Biochemist: The target is Mini-ribonuclease 3 from Negativicutes: MKFEQYQKMKDHVLTVCSEELAVQDPKLLHPVVLAYIGDAVFSLYVRLRLTPASSHVQVLHELASRMVSAVMQAKAMDALEGDLSDEEEQIARRGRNTKSTVPKSASVREYRQGTAFEALLGYLYLTQQKERLDDIMHRSFLLIQEAMLDERKAKKGK

The starting minibinder is: MTMEEAILKSFRETLSEQRAVLADKSLSKSQLLFFLVAFFNDLEKLYVLAAANPDMTEEGIREFNENKKEFLYKADEIEKRYQQ

A model of the two together, with the target as the first chain:
Amino acid sequence: MKFEQYQKMKDHVLTVCSEELAVQDPKLLHPVVLAYIGDAVFSLYVRLRLTPASSHVQVLHELASRMVSAVMQAKAMDALEGDLSDEEEQIARRGRNTKSTVPKSASVREYRQGTAFEALLGYLYLTQQKERLDDIMHRSFLLIQEAMLDERKAKKGK
Amino acid sequence: MTMEEAILKSFRETLSEQRAVLADKSLSKSQLLFFLVAFFNDLEKLYVLAAANPDMTEEGIREFNENKKEFLYKADEIEKRYQQ
């Protein structure tokens, strides 16, 4: 991690956030990619549930990053299949079919499923489906939490 | 909890974390840089959600803008410490 890379990221964030929020112009982010919004809303959800768990700020951020990873989002998305409305499934398919640029520690499949998960959440947020959004995030959080605990037990059992 | 309440709660927690980072004199340069990246990611996500939330109140918007000013001040202080 280089300071120059941080400076470029900081400049991007300040460009996005340059204006103060205003009451008179409610913001509708129509040109914003659904997955971009979905990433933000799930990250908020996870952070609020992890914050009381640690006095070590770095550990908290590292845990949150693992919970919102493409690998974990793919597990959540897989568990939701069969429980989506036709409209929700259409949004998930569009998210899944977005152009994939670079796999990381995740497979192309996991990356695409993670993007589908985020597109679904962004859609529910922007269309104000508050109860459905909360239900999906709650179920997904519990599933991801269990998957991470199972990984810890498997490592100890070696 | 409303989405406005969630956004503002999370922002206050980010500010609290900035205070904890500034208070911890033992942090390395690599740790300070990690936190600077994490905090600006937090700001971007919080801003995007607040901007897209039609239910933000005048009070919520005022608090958000005040918190953003405090955030930027503290981020600058962390950055100065990194560069020492």
């Amino acid at each position: 991690m280089k300071f120059e890379q941080y400076q470029k990221m900081k400049d991007h964030v300040l460009t996005v956030c340059s204006e103060e929020l205003a009451v008179q112009d409610p913001k509708l982010l129509h040109p914003v990619v659904l997955a971009y919004i979905g990433d933000a809303v799930f990250s908020l959800y996870v952070r609020l549930r992890l914050t009381p768990a640690s006095s070590h700020v770095q550990v908290l951020h590292e845990l949150a990053s693992r919970m919102v990873s493409a690998v974990m989002q793919a597990k959540a998305m897989d568990a939701l299949e069969g429980d989506l409305s036709d409209e929700e499934e259409q949004i998930a398919r569009r998210g899944r079919n977005t152009k994939s640029t670079v796999p990381k520690s995740a497979s192309v499949r996991e990356y695409r499923q993670g993007t589908a998960f985020e597109a679904l959440l962004g859609y529910l947020y922007l269309t104000q489906q508050k109860e459905r959004l909360d239900d999906i995030m709650h179920r997904s959080f519990l599933l991801i939490q269990e998957a991470m605990l199972d990984e810890r037990k498997a490592k100890k059992g070696k | 909890m409303t989405m406005e309440e969630a956004i503002l709660k999370s922002f206050r927690e980010t500010l609290s974390e900035q205070r904890a980072v500034l208070a911890d004199k033992s942090l390395s340069k690599s740790q300070l840089l990690f936190f600077l990246v994490a905090f600006f990611n937090d700001l971007e996500k919080l801003y995007v959600l607040a901007a897209a939330n039609p239910d933000m109140t005048e009070e919520g918007i005022r608090e958000f803008n005040e918190n953003k000013k405090e955030f930027l001040y503290k981020a600058d202080e962390i950055e100065k410490r990194y560069q020492q």

Structural biologist: Every structure and binding outcome here is computed, not measured.

Biochemist: The starting design is our template. What do the binder substitutions F34L, E44Y and L49P do?

Structural biologist: All sit in helix 2. F34 touches target Q58, H61 and E62; E44 hydrogen-bonds to target H12 and Y36; L49 nestles against target A40, V41, L44 and Y125. Predicted affinity falls sharply, and no reliable pose emerges. Proline may disrupt the helix, though its effect is not isolated.

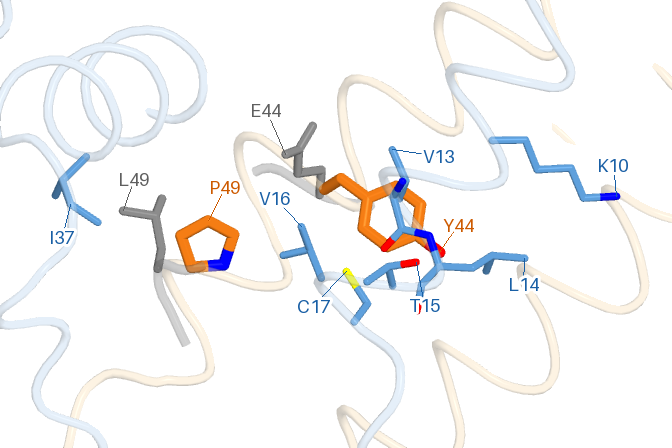
E44Y and L49P on the template's pose near target V13, L14 and I37, with old side chains gray, new ones orange and target residues blue. Here and below, any dashes link polar atoms that lie close in one sampled model; the discussion ignores those that don't recur across predictions.

Biochemist: What about L36M with L43Y?

Structural biologist: These helix 2 leucines contact target Y6 and V13, respectively. The mutant is far inferior by the score and cannot be placed confidently. Tyrosine may be too bulky beside V13.

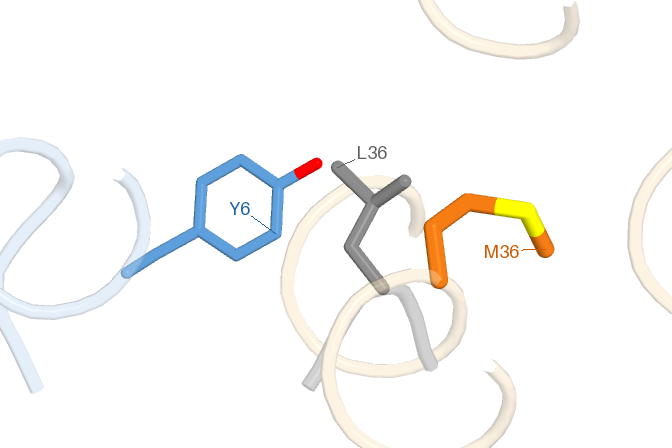
L36M on the template's pose, beside target Y6.

Biochemist: And L46F with A50Y?

Structural biologist: In helix 2, L46 grazes target L44, and A50 rests against target L21. Predicted affinity falls steeply, leaving the pose uncertain. Perhaps there is too little room for one or both rings.

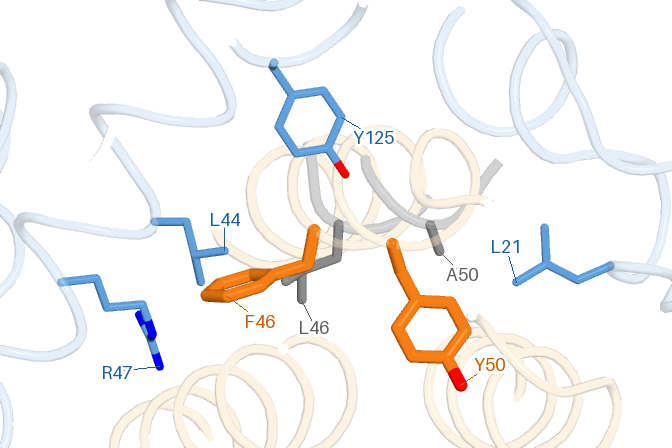
L46F and A50Y on the template's pose, with target L21, L44, R47 and Y125.

Biochemist: How do L36V, F40Y and F64W fare?

Structural biologist: L36 meets target Y6, F40 lies among target Y6, M9, K10, V13 and L14, and F64 reaches target L21 from helix 3. By the score this mutant is much inferior, with no dependable pose. Burying a hydroxyl at position 40 could be costly, and valine suits helices less than leucine does.

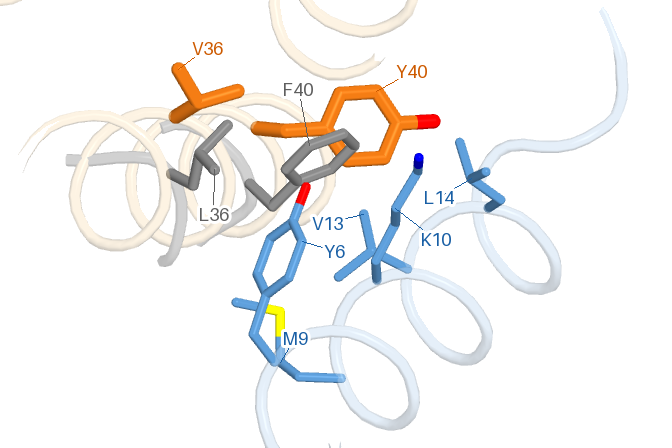
F40Y and L36V on the template's pose, against target Y6, M9, K10, V13 and L14.

Biochemist: What happens with E13I and F40R?

Structural biologist: E13, in helix 1, hydrogen-bonds to target T51, while F40 covers that largely nonpolar patch. Predicted affinity falls a long way, and the binder's placement is unresolved. A charge in the patch is a likely culprit.

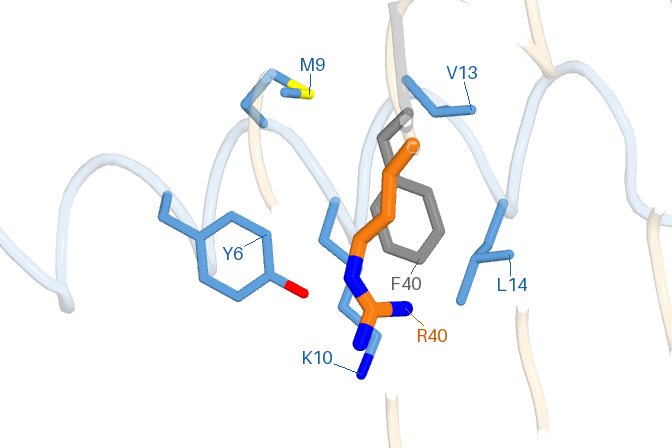
F40R on the template's pose, among target Y6, M9, K10, V13 and L14.

Biochemist: And I7W with E13T?

Structural biologist: I7, also in helix 1, only brushes target L44 and Y125; E13 bonds to target T51. The mutant is far inferior by the score and has no trustworthy pose. Tryptophan may crowd its neighbors, or threonine may weaken the helix.

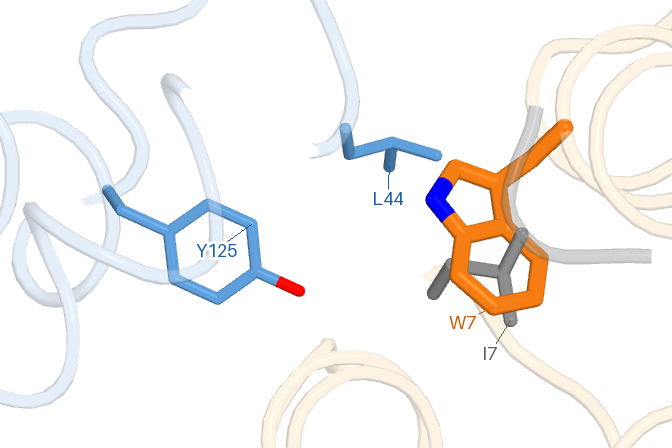
I7W on the template's pose, near target L44 and Y125.

Biochemist: What about E13M with D42Q?

Structural biologist: E13 has its bond to target T51, and D42, in helix 2, forms a salt bridge with target R47. Predicted affinity rises, and this mutant becomes the template. M13 now lies against target R47 and T51, and Q42 also leans on R47. Packing around the long arginine side chain may outweigh the lost polar bonds, but neither substitution can be credited alone.

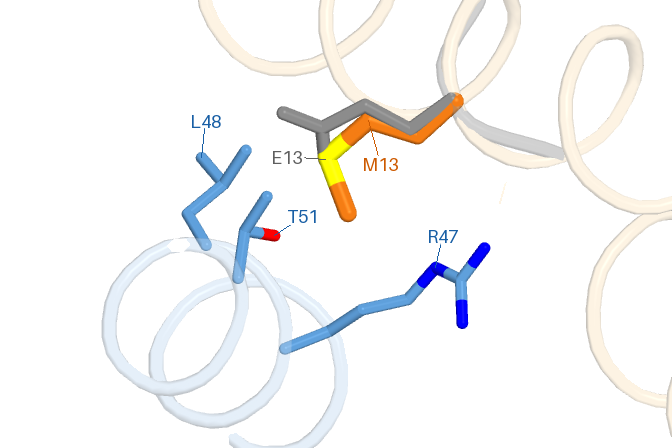
E13M beside target R47, L48 and T51.

Biochemist: What do L43D, E44G and L49M do?

Structural biologist: L43 touches target V13, E44 bonds to target H12 and Y36, and L49 fills the site around target V41 and Y125. There is a large fall in predicted affinity, without a convincing pose. Aspartate would bring charge to a nonpolar contact, while glycine would remove side-chain hydrogen bonds and could loosen helix 2.

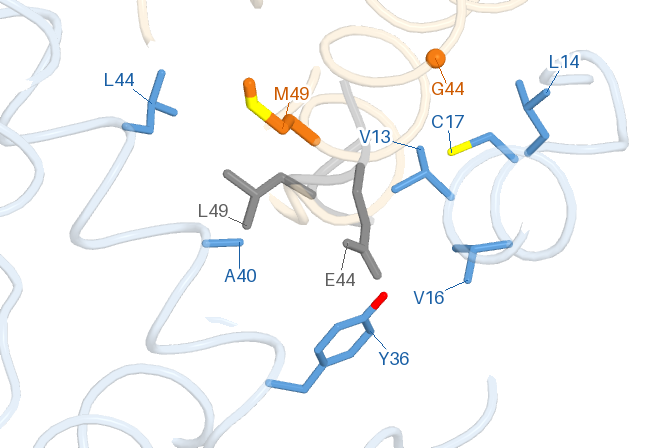
L49M and E44G on the template's pose, with target V13, Y36, A40 and L44.

Biochemist: And M13E, F35M and F40K?

Structural biologist: M13 contacts target R47 and T51, F35 covers target V57 and Q58, and F40 occupies the patch around target M9. The mutant is greatly inferior by the score, its pose undetermined. As with arginine, a charge at position 40 probably fits poorly, though the accompanying substitutions may contribute.

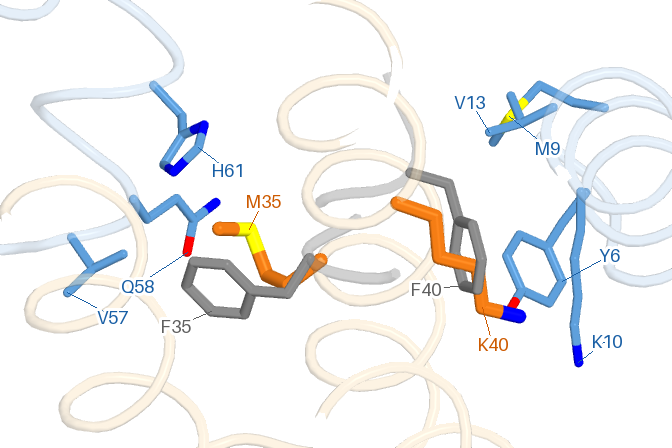
F40K and F35M on the template's pose, with target Y6, M9, V13, V57 and Q58.

Biochemist: How about I7W, M13Y and D55E?

Structural biologist: I7 skims target L44 and Y125, M13 meets target R47 and T51, and the loop residue D55 pairs with target K130. Predicted affinity falls heavily, and no pose is credible. Both mutants carrying I7W fare this way, which suggests crowding without proving it.

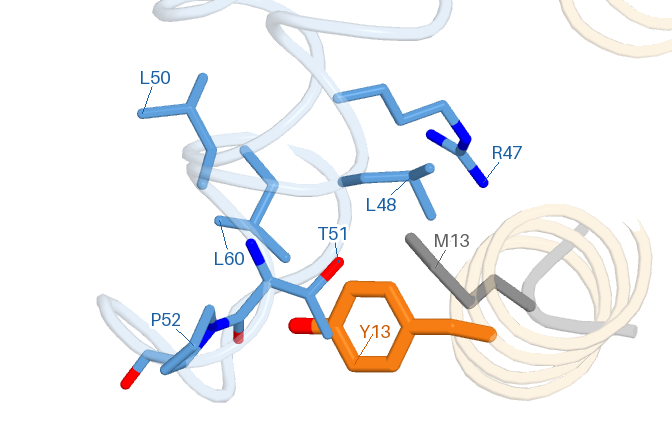
M13Y on the template's pose, near target R47, L48 and T51.

Biochemist: What if M13Y comes with E58A?

Structural biologist: M13 touches target R47 and T51, while E58, in helix 3, has no persistent target contact. This mutant is inferior by the score. Y13 keeps T51 but loses R47, and A58 makes no steady contact either. The lost arginine packing may matter, despite a new hydrogen bond from binder D55 to target Q128.

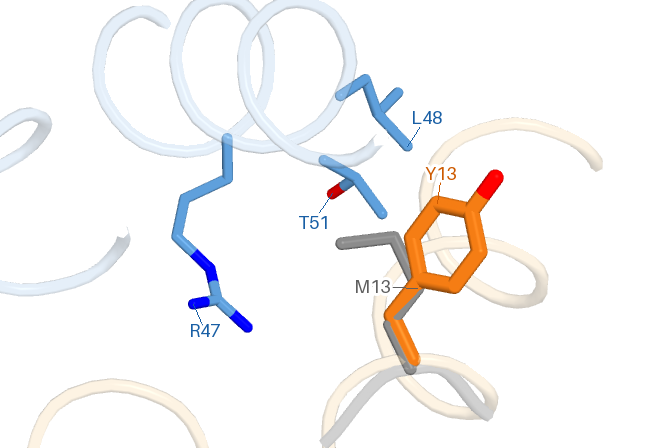
M13Y with target R47, L48 and T51.

Biochemist: And F34W with I61R?

Structural biologist: F34 lies against target Q58, H61 and E62, and I61, in helix 3, against target L21, A22 and V23. Predicted affinity is about unchanged, so the template stays. W34 keeps the same partners, R61 lets go of the target, and binder A38 loses target H61. Position 61 may contribute little, unless the substitutions offset each other.

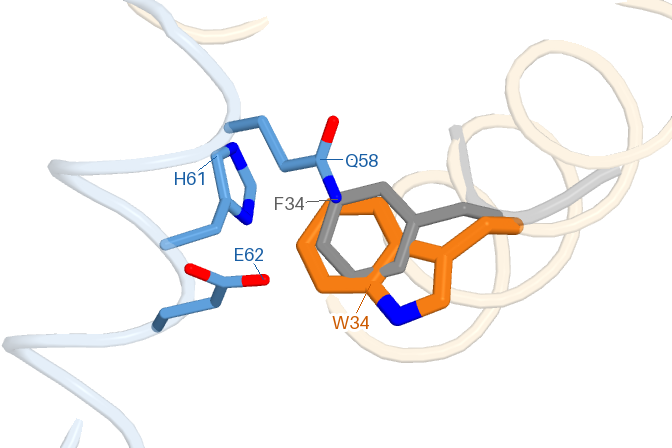
F34W against target Q58, H61 and E62.

Biochemist: What does M13Y do alongside L33Q?

Structural biologist: M13 sits on target R47 and T51; L33, in helix 2, touches target K2, F3 and Y6. Predicted affinity falls. Q33 shifts to target M1, hydrogen-bonding to its backbone, and binder V37 loses target Y6. Y13 retains both partners here, so losing R47 cannot explain every M13Y result. Reduced packing against the target's aromatic rings is a plausible cost.

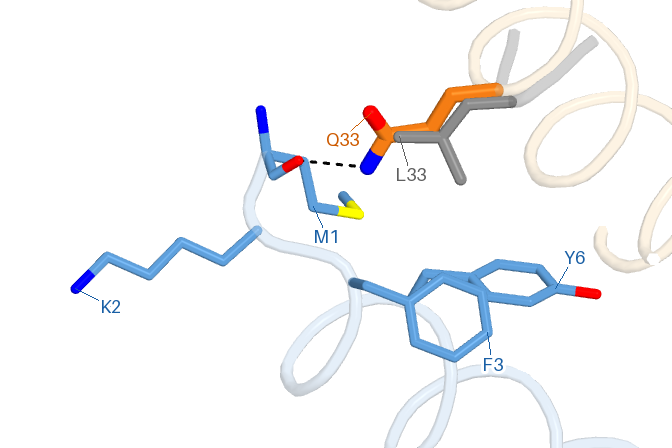
L33Q near target M1, K2, F3 and Y6.

Biochemist: How do T14D, Q31Y and N53M fare?

Structural biologist: T14, in helix 1, hydrogen-bonds to target R47, and Q31, in helix 2, to target Q58. The loop residue N53 scarcely reaches target Y125. By the score the mutant is far inferior, with no reliable placement. Disturbing those hydrogen bonds may be responsible.

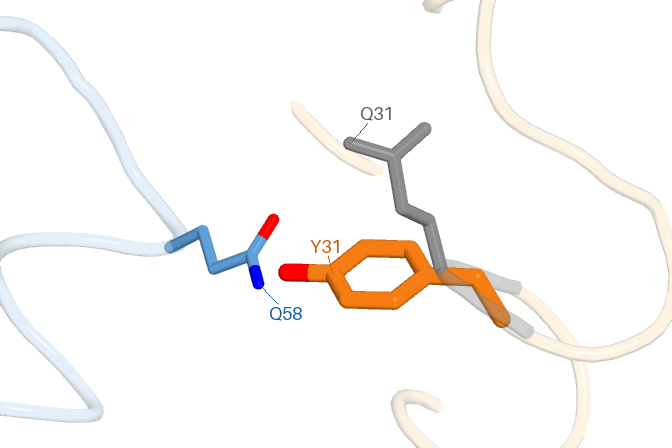
Q31Y on the template's pose, beside target Q58.

Biochemist: And V48I, A52L and Q83N?

Structural biologist: In helix 2, V48 contacts target Y36 and I37, while A52 just grazes target I37, Y125 and L126. Q83, in helix 3, touches target F3. The mutant is superior by the score and becomes the template. L52 packs against target L21, I37 and L126, and binder A51 gains L21. I48 keeps only Y36, and N83 hardly touches F3. Leucine probably fills a hydrophobic space that alanine leaves open, although no mutant isolates it.

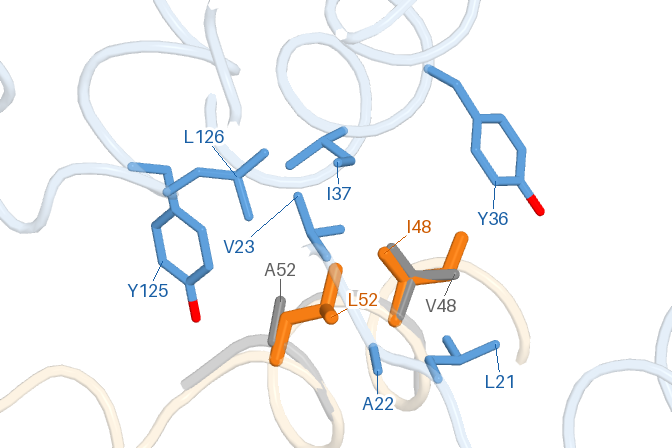
A52L and V48I among target L21, Y36, I37, Y125 and L126.

Biochemist: Which design is best overall?

Structural biologist: The one carrying E13M, D42Q, V48I, A52L and Q83N. It is far superior to the start by the score, with a confidently predicted interface: MTMEEAILKSFRMTLSEQRAVLADKSLSKSQLLFFLVAFFNQLEKLYILAALNPDMTEEGIREFNENKKEFLYKADEIEKRYNQ

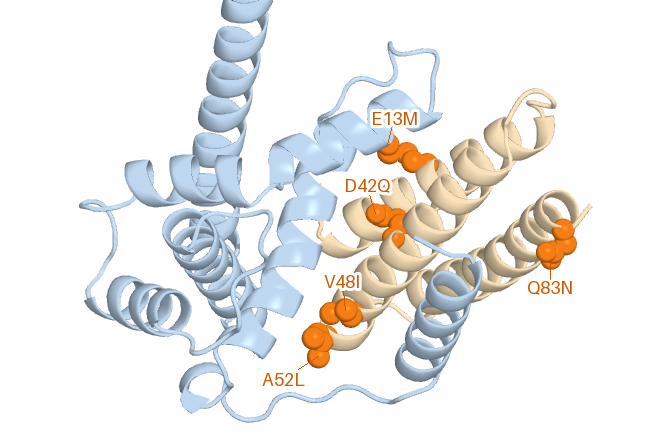
The final complex, with the target pale blue, the binder pale orange and side chains that differ from the start as orange spheres.

Biochemist: What does this target want from a binder?

Structural biologist: The predictions favor a largely hydrophobic helix 2: L33 against target F3 and Y6, F40 and L43 around target V13, L49 by target V41 and Y125, and L52 between target L21, I37 and L126. Polar contacts accompany it, from E44 to target H12 and Y36, K45 to target D39, and Q31 to target Q58. Around target R47, they favor neutral M13 and Q42 together, with T14 and E17 retaining their bonds.

They disfavor mutants with charge at binder positions 40 or 43, proline or glycine in helix 2, or larger rings at 7, 13, 43, 46 or 50. Those substitutions all come in combinations, so each individual warning remains an inference.